Minibinder design against the chemotaxis protein CheY

The target was CheY from Rhodobacterales, a response regulator of bacterial chemotaxis. Its site lay mostly along a helix, with small residues at one end, a hydrophobic patch in the middle and basic residues at the other end.

Target sequence: MIPTFVVDDVASDRYIARRRLTKNGHFHPIRESADGTEFLERFFATDRPAPDKDTPPELILLDINMPELDGFETIEELKRRRSAADADKQVVALFSSSDNERDQERSQLSGVVEHFFTKPISDAAIEEILETYRARGYL

Starting binder, 74 residues: NRRKRILYGLSYYYRKYGDDPDALIAAYEALAEEYSGPELTDDETELVYLLLRAAEEYKRTGRSFEELLKEAFP

Folding the sequences together gives this model.
């Protein structure tokens, strides 16, 4: 089961993501945050058990357009705060309200984003995410 | 029938909170939590999603909620 964190300030987009991921059946547990700051605090909380080697990388579904700390700023903080040993323990998928060439180029240059999708999350996007996990040997 | 109960919730919360977009969104989020179980069909899920989205657009733009619903459910 793929641990998942949905980060999006729009309640409807969090709802449909949770519903579609749950229906797929490969994603559990699913955590949610409405902003990048709350996400970072919860993601780096020190009372979490360390994942074992058999636990898949955590999927981070991250909205670009959030108030205060946007998706790209959130990615930069994630990169800064994680250890080098933990760099392979996340899969980051960015979500945008539009297919914007500038944001797509920026996501590629981040060096961290595995996927760039338009909202709302589709079954096709979920299948692309699953192929990433299959290629890494987790499914 | 579950679709009718969802539509009843729509009408009830709009009548109660229609002048306060923040309260309307909070009410529709609560509706969404009530209807988040595995028994929901894809059509019921879409209904809840579109209701939430229309309320969020109402808050963001101030456009008529009735017009936003007509766009979502032609």
């Amino acid at each position: 089961m793929i641990p998942t964190f949905v980060v999006d300030d729009v309640a409807s987009d969090r709802y449909i993501a949770r519903r579609r991921l749950t229906k797929n059946g490969h994603f559990h547990p699913i955590r949610e945050s409405a902003d990048g700051t709350e996400f970072l605090e919860r993601f780096f909380a020190t009372d979490r058990p360390a994942p074992d080697k058999d636990t898949p990388p955590e999927l981070i579904l991250l909205d670009i357009n959030m108030p205060e700390l946007d998706g790209f700023e959130t990615i930069e903080e994630l990169k800064r705060r994680r250890s080098a040993a933990d760099a392979d323990k996340q899969v980051v998928a960015l979500f945008s309200s539009s297919d914007n060439e500038r944001d797509q180029e920026r996501s590629q240059l981040s060096g961290v984003v595995e996927h760039f999708f338009t909202k709302p999350i589709s079954d096709a996007a979920i299948e692309e995410i699953l192929e990433t996990y299959r290629a890494r040997g987790y499914l | 029938n579950r679709r009718k109960r969802i539509l009843y919730g729509l009408s009830y919360y709009y009548r109660k909170y229609g002048d306060d977009p923040d309260a309307l969104i909070a009410a529709y989020e609560a509706l969404a939590e009530e209807y988040s179980g595995p028994e929901l069909t894809d059509d019921e899920t879409e209904l809840v999603y579109l209701l939430l989205r229309a309320a969020e657009e109402y808050k963001r733009t101030g456009r008529s909620f009735e017009e936003l619903l007509k766009e979502a459910f032609p």

At the start, binder E29 and E56 met the end of the site formed by target A11, S12 and R14. Binder A32, V48, Y49 and L52 covered the area around target Y15 and I16, while binder D42, T45 and the loop between helices 2 and 3 faced target R19 and K23.

All structures and outcomes here were computed predictions, not laboratory measurements. Each round mutated the parent sequence, meaning the best design so far, and was compared with it. Mutations always refer to the binder.

1. T45->W in helix 3 and S64->D in a loop were together predicted to stabilize the complex, and both were kept. Threonine had hydrogen-bonded to target R19, whereas tryptophan spread across target Y15, R18, R19 and T22. Binder S36, G37 and L40 let go of target R19, and binder P38 reached target T22. Position 64 made no lasting contact, so the broad indole ring was the likelier cause, though it was not tested alone.

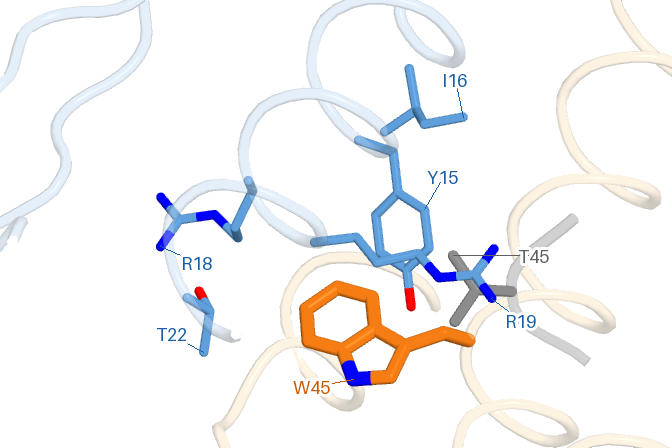
T45->W beside target Y15, I16, R18, R19 and T22, with the old side chain in gray, the new one in orange and target residues in blue. Only one of the repeated predictions is pictured each time, with dashes for its possible hydrogen bonds; the description keeps to bonds found in a majority of the models.

2. The loop mutations Y35->R and P38->Y ranked far lower than the parent sequence. The backbone of binder Y35 had hydrogen-bonded to target Y15, and binder P38 had rested against target T22. The variant could not be placed reliably. A reshaped loop or added positive charge near a basic surface may have been responsible.

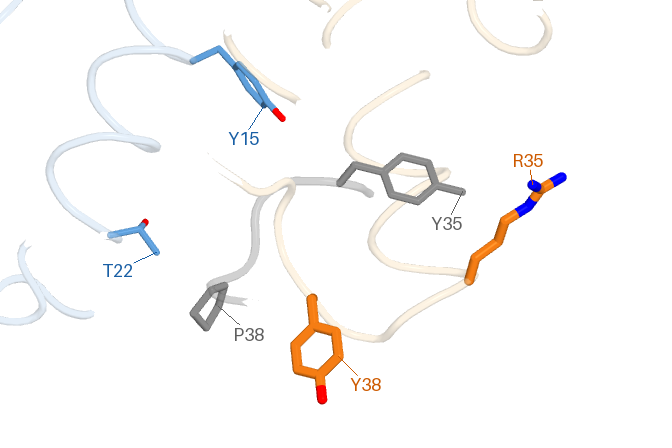
Y35->R and P38->Y overlaid on the earlier pose, with target Y15 and T22.

3. L40->I in the loop and L51->G in helix 3 were expected to enhance affinity, and both entered the parent sequence. L40 had only grazed target Y15, while I40 made a backbone hydrogen bond to target R19. Binder W45 traded target R18 for I16, and binder P38 left target T22. Position 51 stayed off the interface. Either mutation may have adjusted how the loop and helix sat.

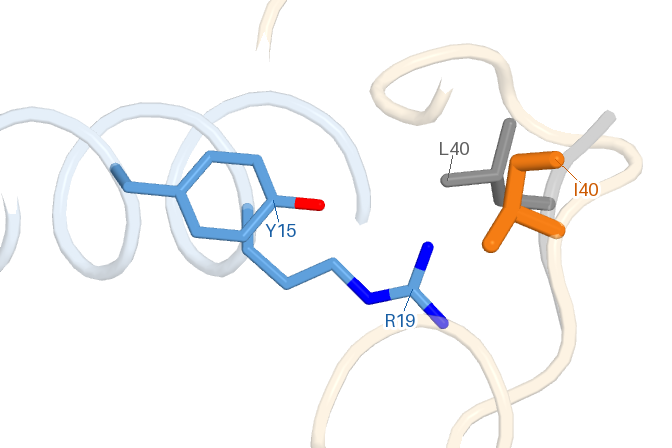
L40->I with target Y15 and R19.

4. E56->L in helix 3 was predicted to destabilize the complex greatly. The glutamate had lain against target V10 and hydrogen-bonded to the backbone of target A11, and no dependable binding mode emerged without it. A carboxylate can accept hydrogen bonds from exposed amides at the start of a helix, which probably explains why leucine was a poor substitute.

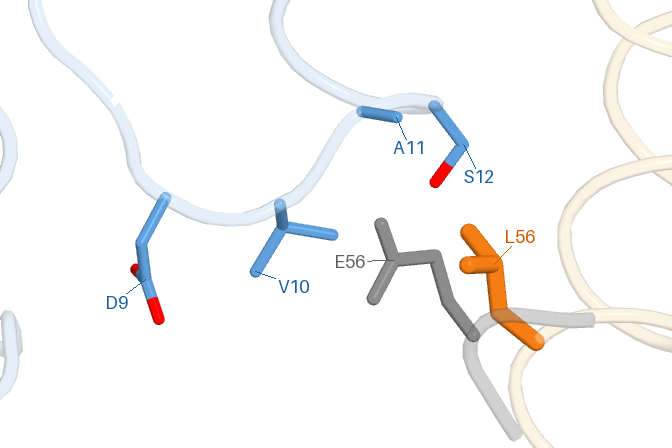
E56->L with target D9, V10, A11 and S12.

5. W45->D and R53->K, both in helix 3, ranked much lower. Aspartate formed salt bridges with target R19 and K23 and a hydrogen bond to target Y15, replacing the ring's packing on Y15 and I16. The loop's backbone bonds rearranged, and binder E29 lost its salt bridge to target R14. Position 53 only brushed target S12 either way. The new charge pairs apparently could not make up for lost hydrophobic burial.

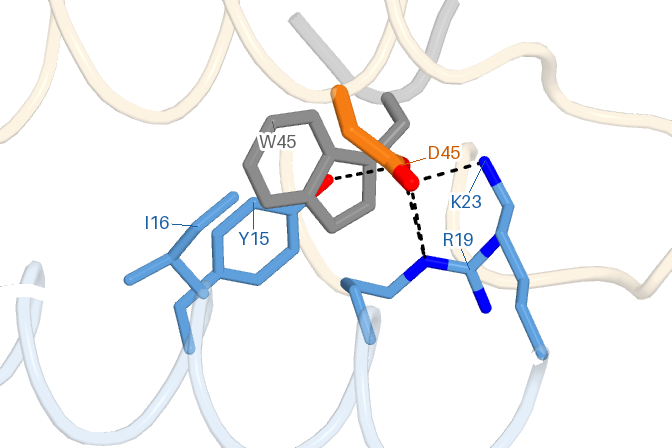
W45->D with target Y15, I16, R19 and K23.

6. R53->A with E56->A was expected to reduce affinity sharply. The binder's placement became uncertain. R53 had scarcely reached target S12, whereas E56 had bonded to the backbone of target A11, so losing the glutamate was the more plausible cause, in line with round 4.

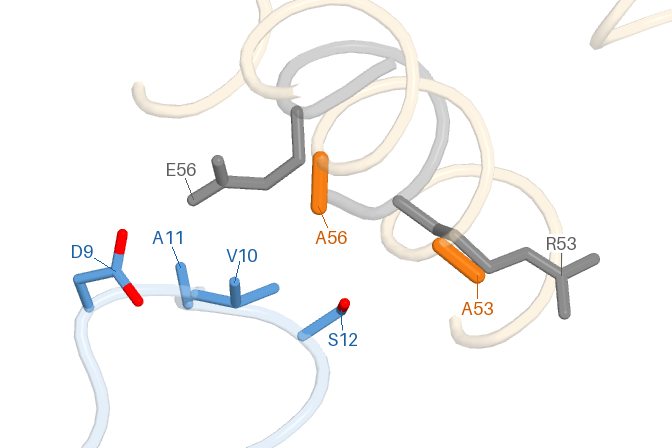
E56->A and R53->A with target D9, V10, A11 and S12.

7. D42->E and V48->I in helix 3 were predicted to destabilize the complex substantially. Aspartate had formed salt bridges with target R19 and K23, but the longer glutamate held only K23. Isoleucine touched target Y15 as valine had. The cost could have come from the missing bridge, from crowding at Y15, or from both.

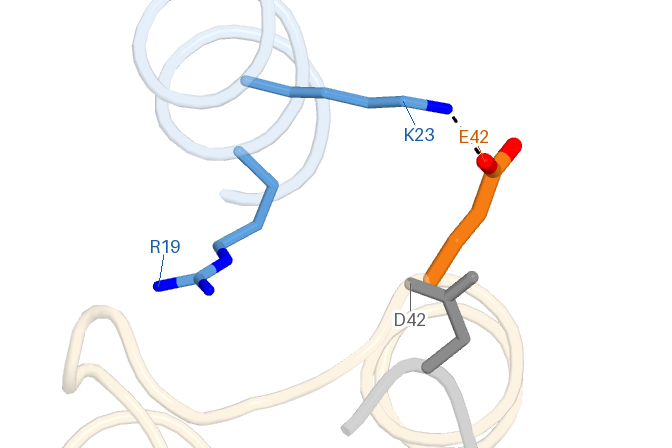
D42->E with target R19 and K23.

8. On its own, L52->D in helix 3 ranked far below the parent sequence. Leucine had nestled against target A11, S12 and Y15, and the variant had no well-defined position on the target. Burying a charge in that nonpolar contact was probably too costly.

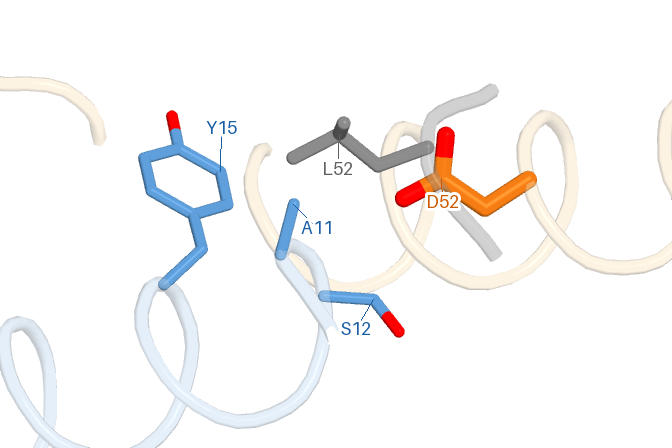
L52->D overlaid on the earlier pose, with target A11, S12 and Y15.

9. A large reduction in affinity was expected for L52->N with R53->L. No trustworthy arrangement replaced the packing of L52 on target A11, S12 and Y15. This suggested that even a neutral polar group suited position 52 poorly, although removing R53 from the edge of the interface may have contributed.

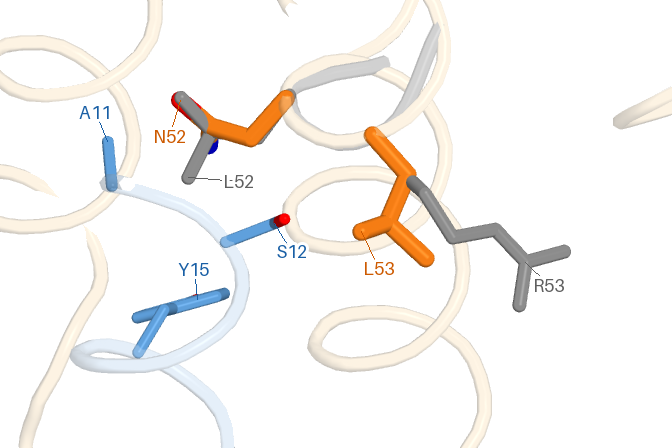
L52->N and R53->L overlaid on the earlier pose, with target A11, S12 and Y15.

10. W45->I and E56->Q were predicted to destabilize the complex severely. They removed the ring covering target Y15, I16 and R19 and the charge beside the backbone of target A11, leaving the docking unresolved. Glutamine can still hydrogen-bond but is a weaker acceptor than glutamate. Either change could have accounted for the result.

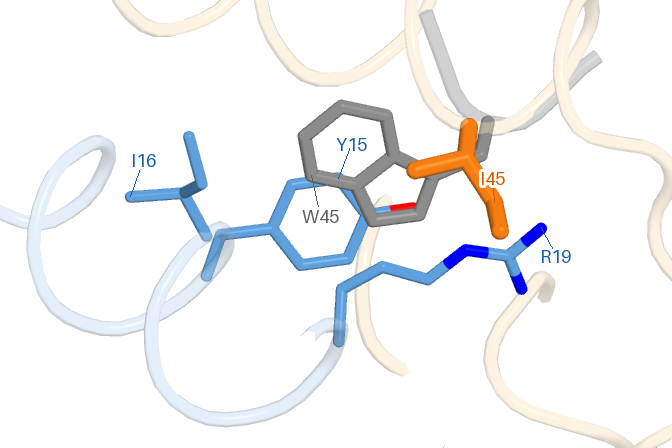
W45->I overlaid on the earlier pose, with target Y15, I16 and R19.

11. E29->K in helix 2 and Y49->H in helix 3 ranked far lower. E29 had paired with target R14, and Y49 had covered target S12, Y15 and I16. The new contacts were too uncertain to read, but lysine plausibly repelled R14, and histidine offered a smaller, more polar ring.

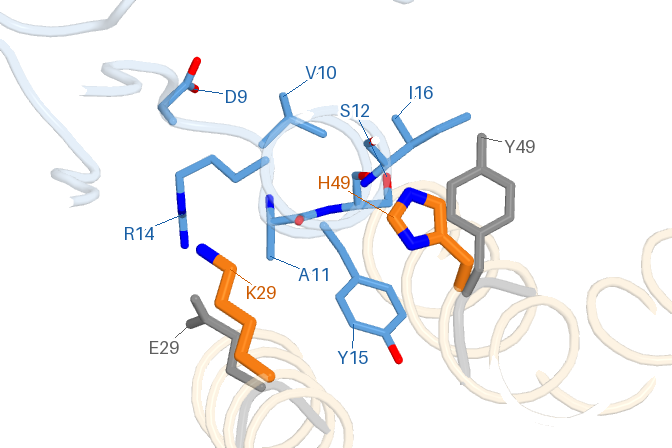
Y49->H and E29->K overlaid on the earlier pose, with target residues including A11, S12, R14, Y15 and I16.

12. I25->A in helix 2 was expected to enhance affinity and was carried into the parent sequence. Isoleucine had made marginal contact with target A11, and alanine made none that persisted. Binder L52 also lost its contact with target Y15. These changes did not explain the gain.

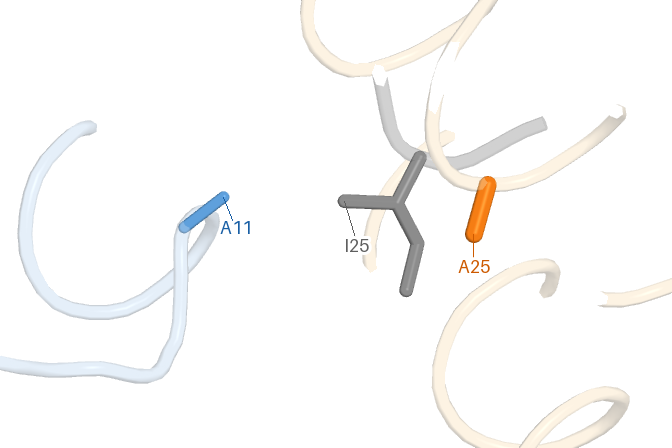
I25->A with target A11.

13. E29->D with L52->F was predicted to destabilize the complex markedly. The parent's E29 had bridged to target R14 and its L52 had fitted against target A11 and S12, but the variant found no convincing fit. Aspartate may have been too short, or phenylalanine too bulky.

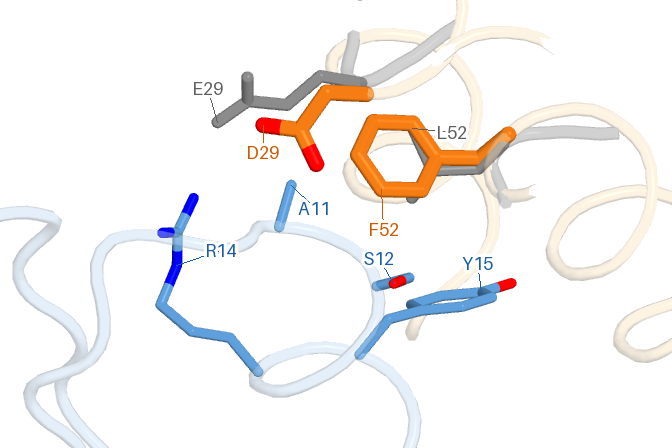
L52->F and E29->D overlaid on the earlier pose, with target A11, S12, R14 and Y15.

14. D42->E with L52->M ranked lower. This time glutamate kept the salt bridges to target R19 and K23 and also packed against K23. Methionine retained target A11 and S12 and added Y15. With no contact lost, the reason for the decline was unclear.

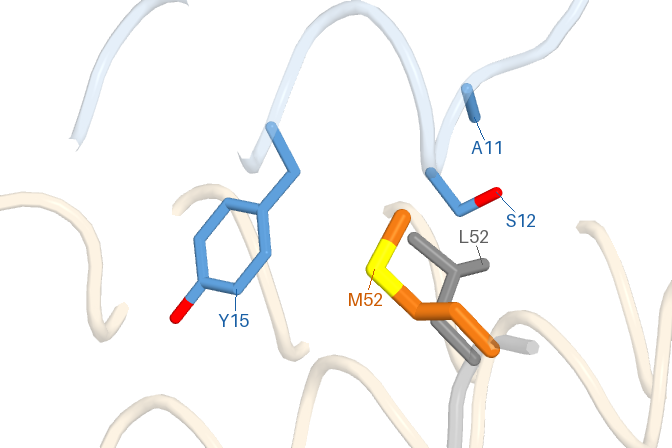
L52->M with target A11, S12 and Y15.

15. L52->I alone was expected to reduce affinity greatly. Isoleucine kept target A11 and S12 and added Y15, while binder S36 and P38 gained contact with target R18 and T22, respectively. The contacts did not account for the drop. Branching nearer the backbone may have suited the helix or the close fit less well.

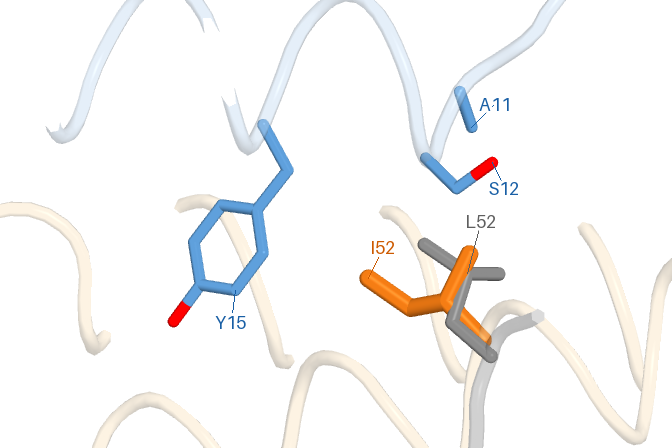
L52->I with target A11, S12 and Y15.

16. S36->E in the loop and D42->W ranked much lower than the parent sequence. Serine had only skimmed target Y15 and R18, whereas glutamate packed against Y15 and formed a salt bridge with R18. Tryptophan lay on target R19 but gave up the aspartate's bridges to R19 and K23, a loss that probably outweighed the new contacts.

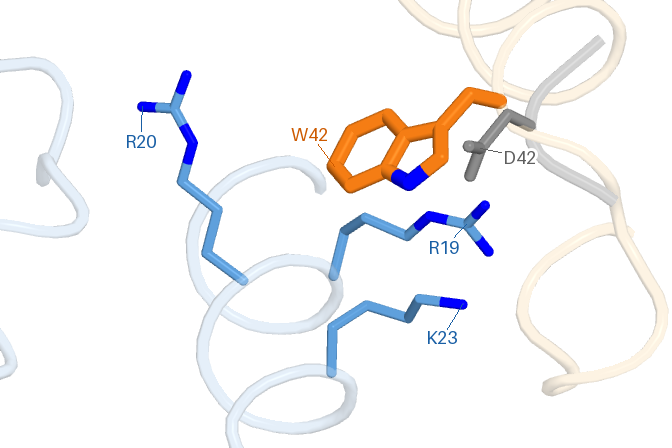
D42->W with target R19, R20 and K23.

The best design came from round 12 and carried I25->A, L40->I, T45->W, L51->G and S64->D. It ranked far higher than the starting binder, and its interface was predicted with confidence.

Final sequence: NRRKRILYGLSYYYRKYGDDPDALAAAYEALAEEYSGPEITDDEWELVYLGLRAAEEYKRTGRDFEELLKEAFP

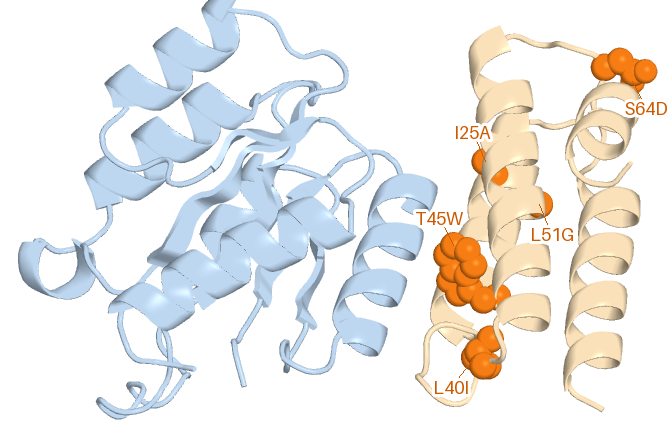
The whole final complex, with the target in pale blue, the binder in pale orange and side chains that differ from the start as orange spheres.

Overall, the predictions favored a hydrophobic center flanked by acidic residues. In the center, binder W45 and Y49 laid large aromatic rings over target Y15 and I16, with binder A32 and V48 also against Y15. Leucine at binder position 52 fitted against target A11 and S12. At one end, binder E29 paired with target R14, and binder E56 hydrogen-bonded to target A11 and S12. At the other, binder D42 bridged target R19 and K23. The loop added backbone hydrogen bonds from binder Y35 and I40 to target Y15 and R19, respectively. Alanine was preferred to isoleucine at peripheral binder position 25.

The clearest changes to avoid, each tested alone, were leucine in place of E56 and aspartate or even isoleucine in place of L52. Paired mutations argued less directly against replacing binder E29, D42, W45 or Y49, or disturbing the loop at Y35 and P38. The predictions favored keeping the shape and charge of these side chains over simply adding contacts.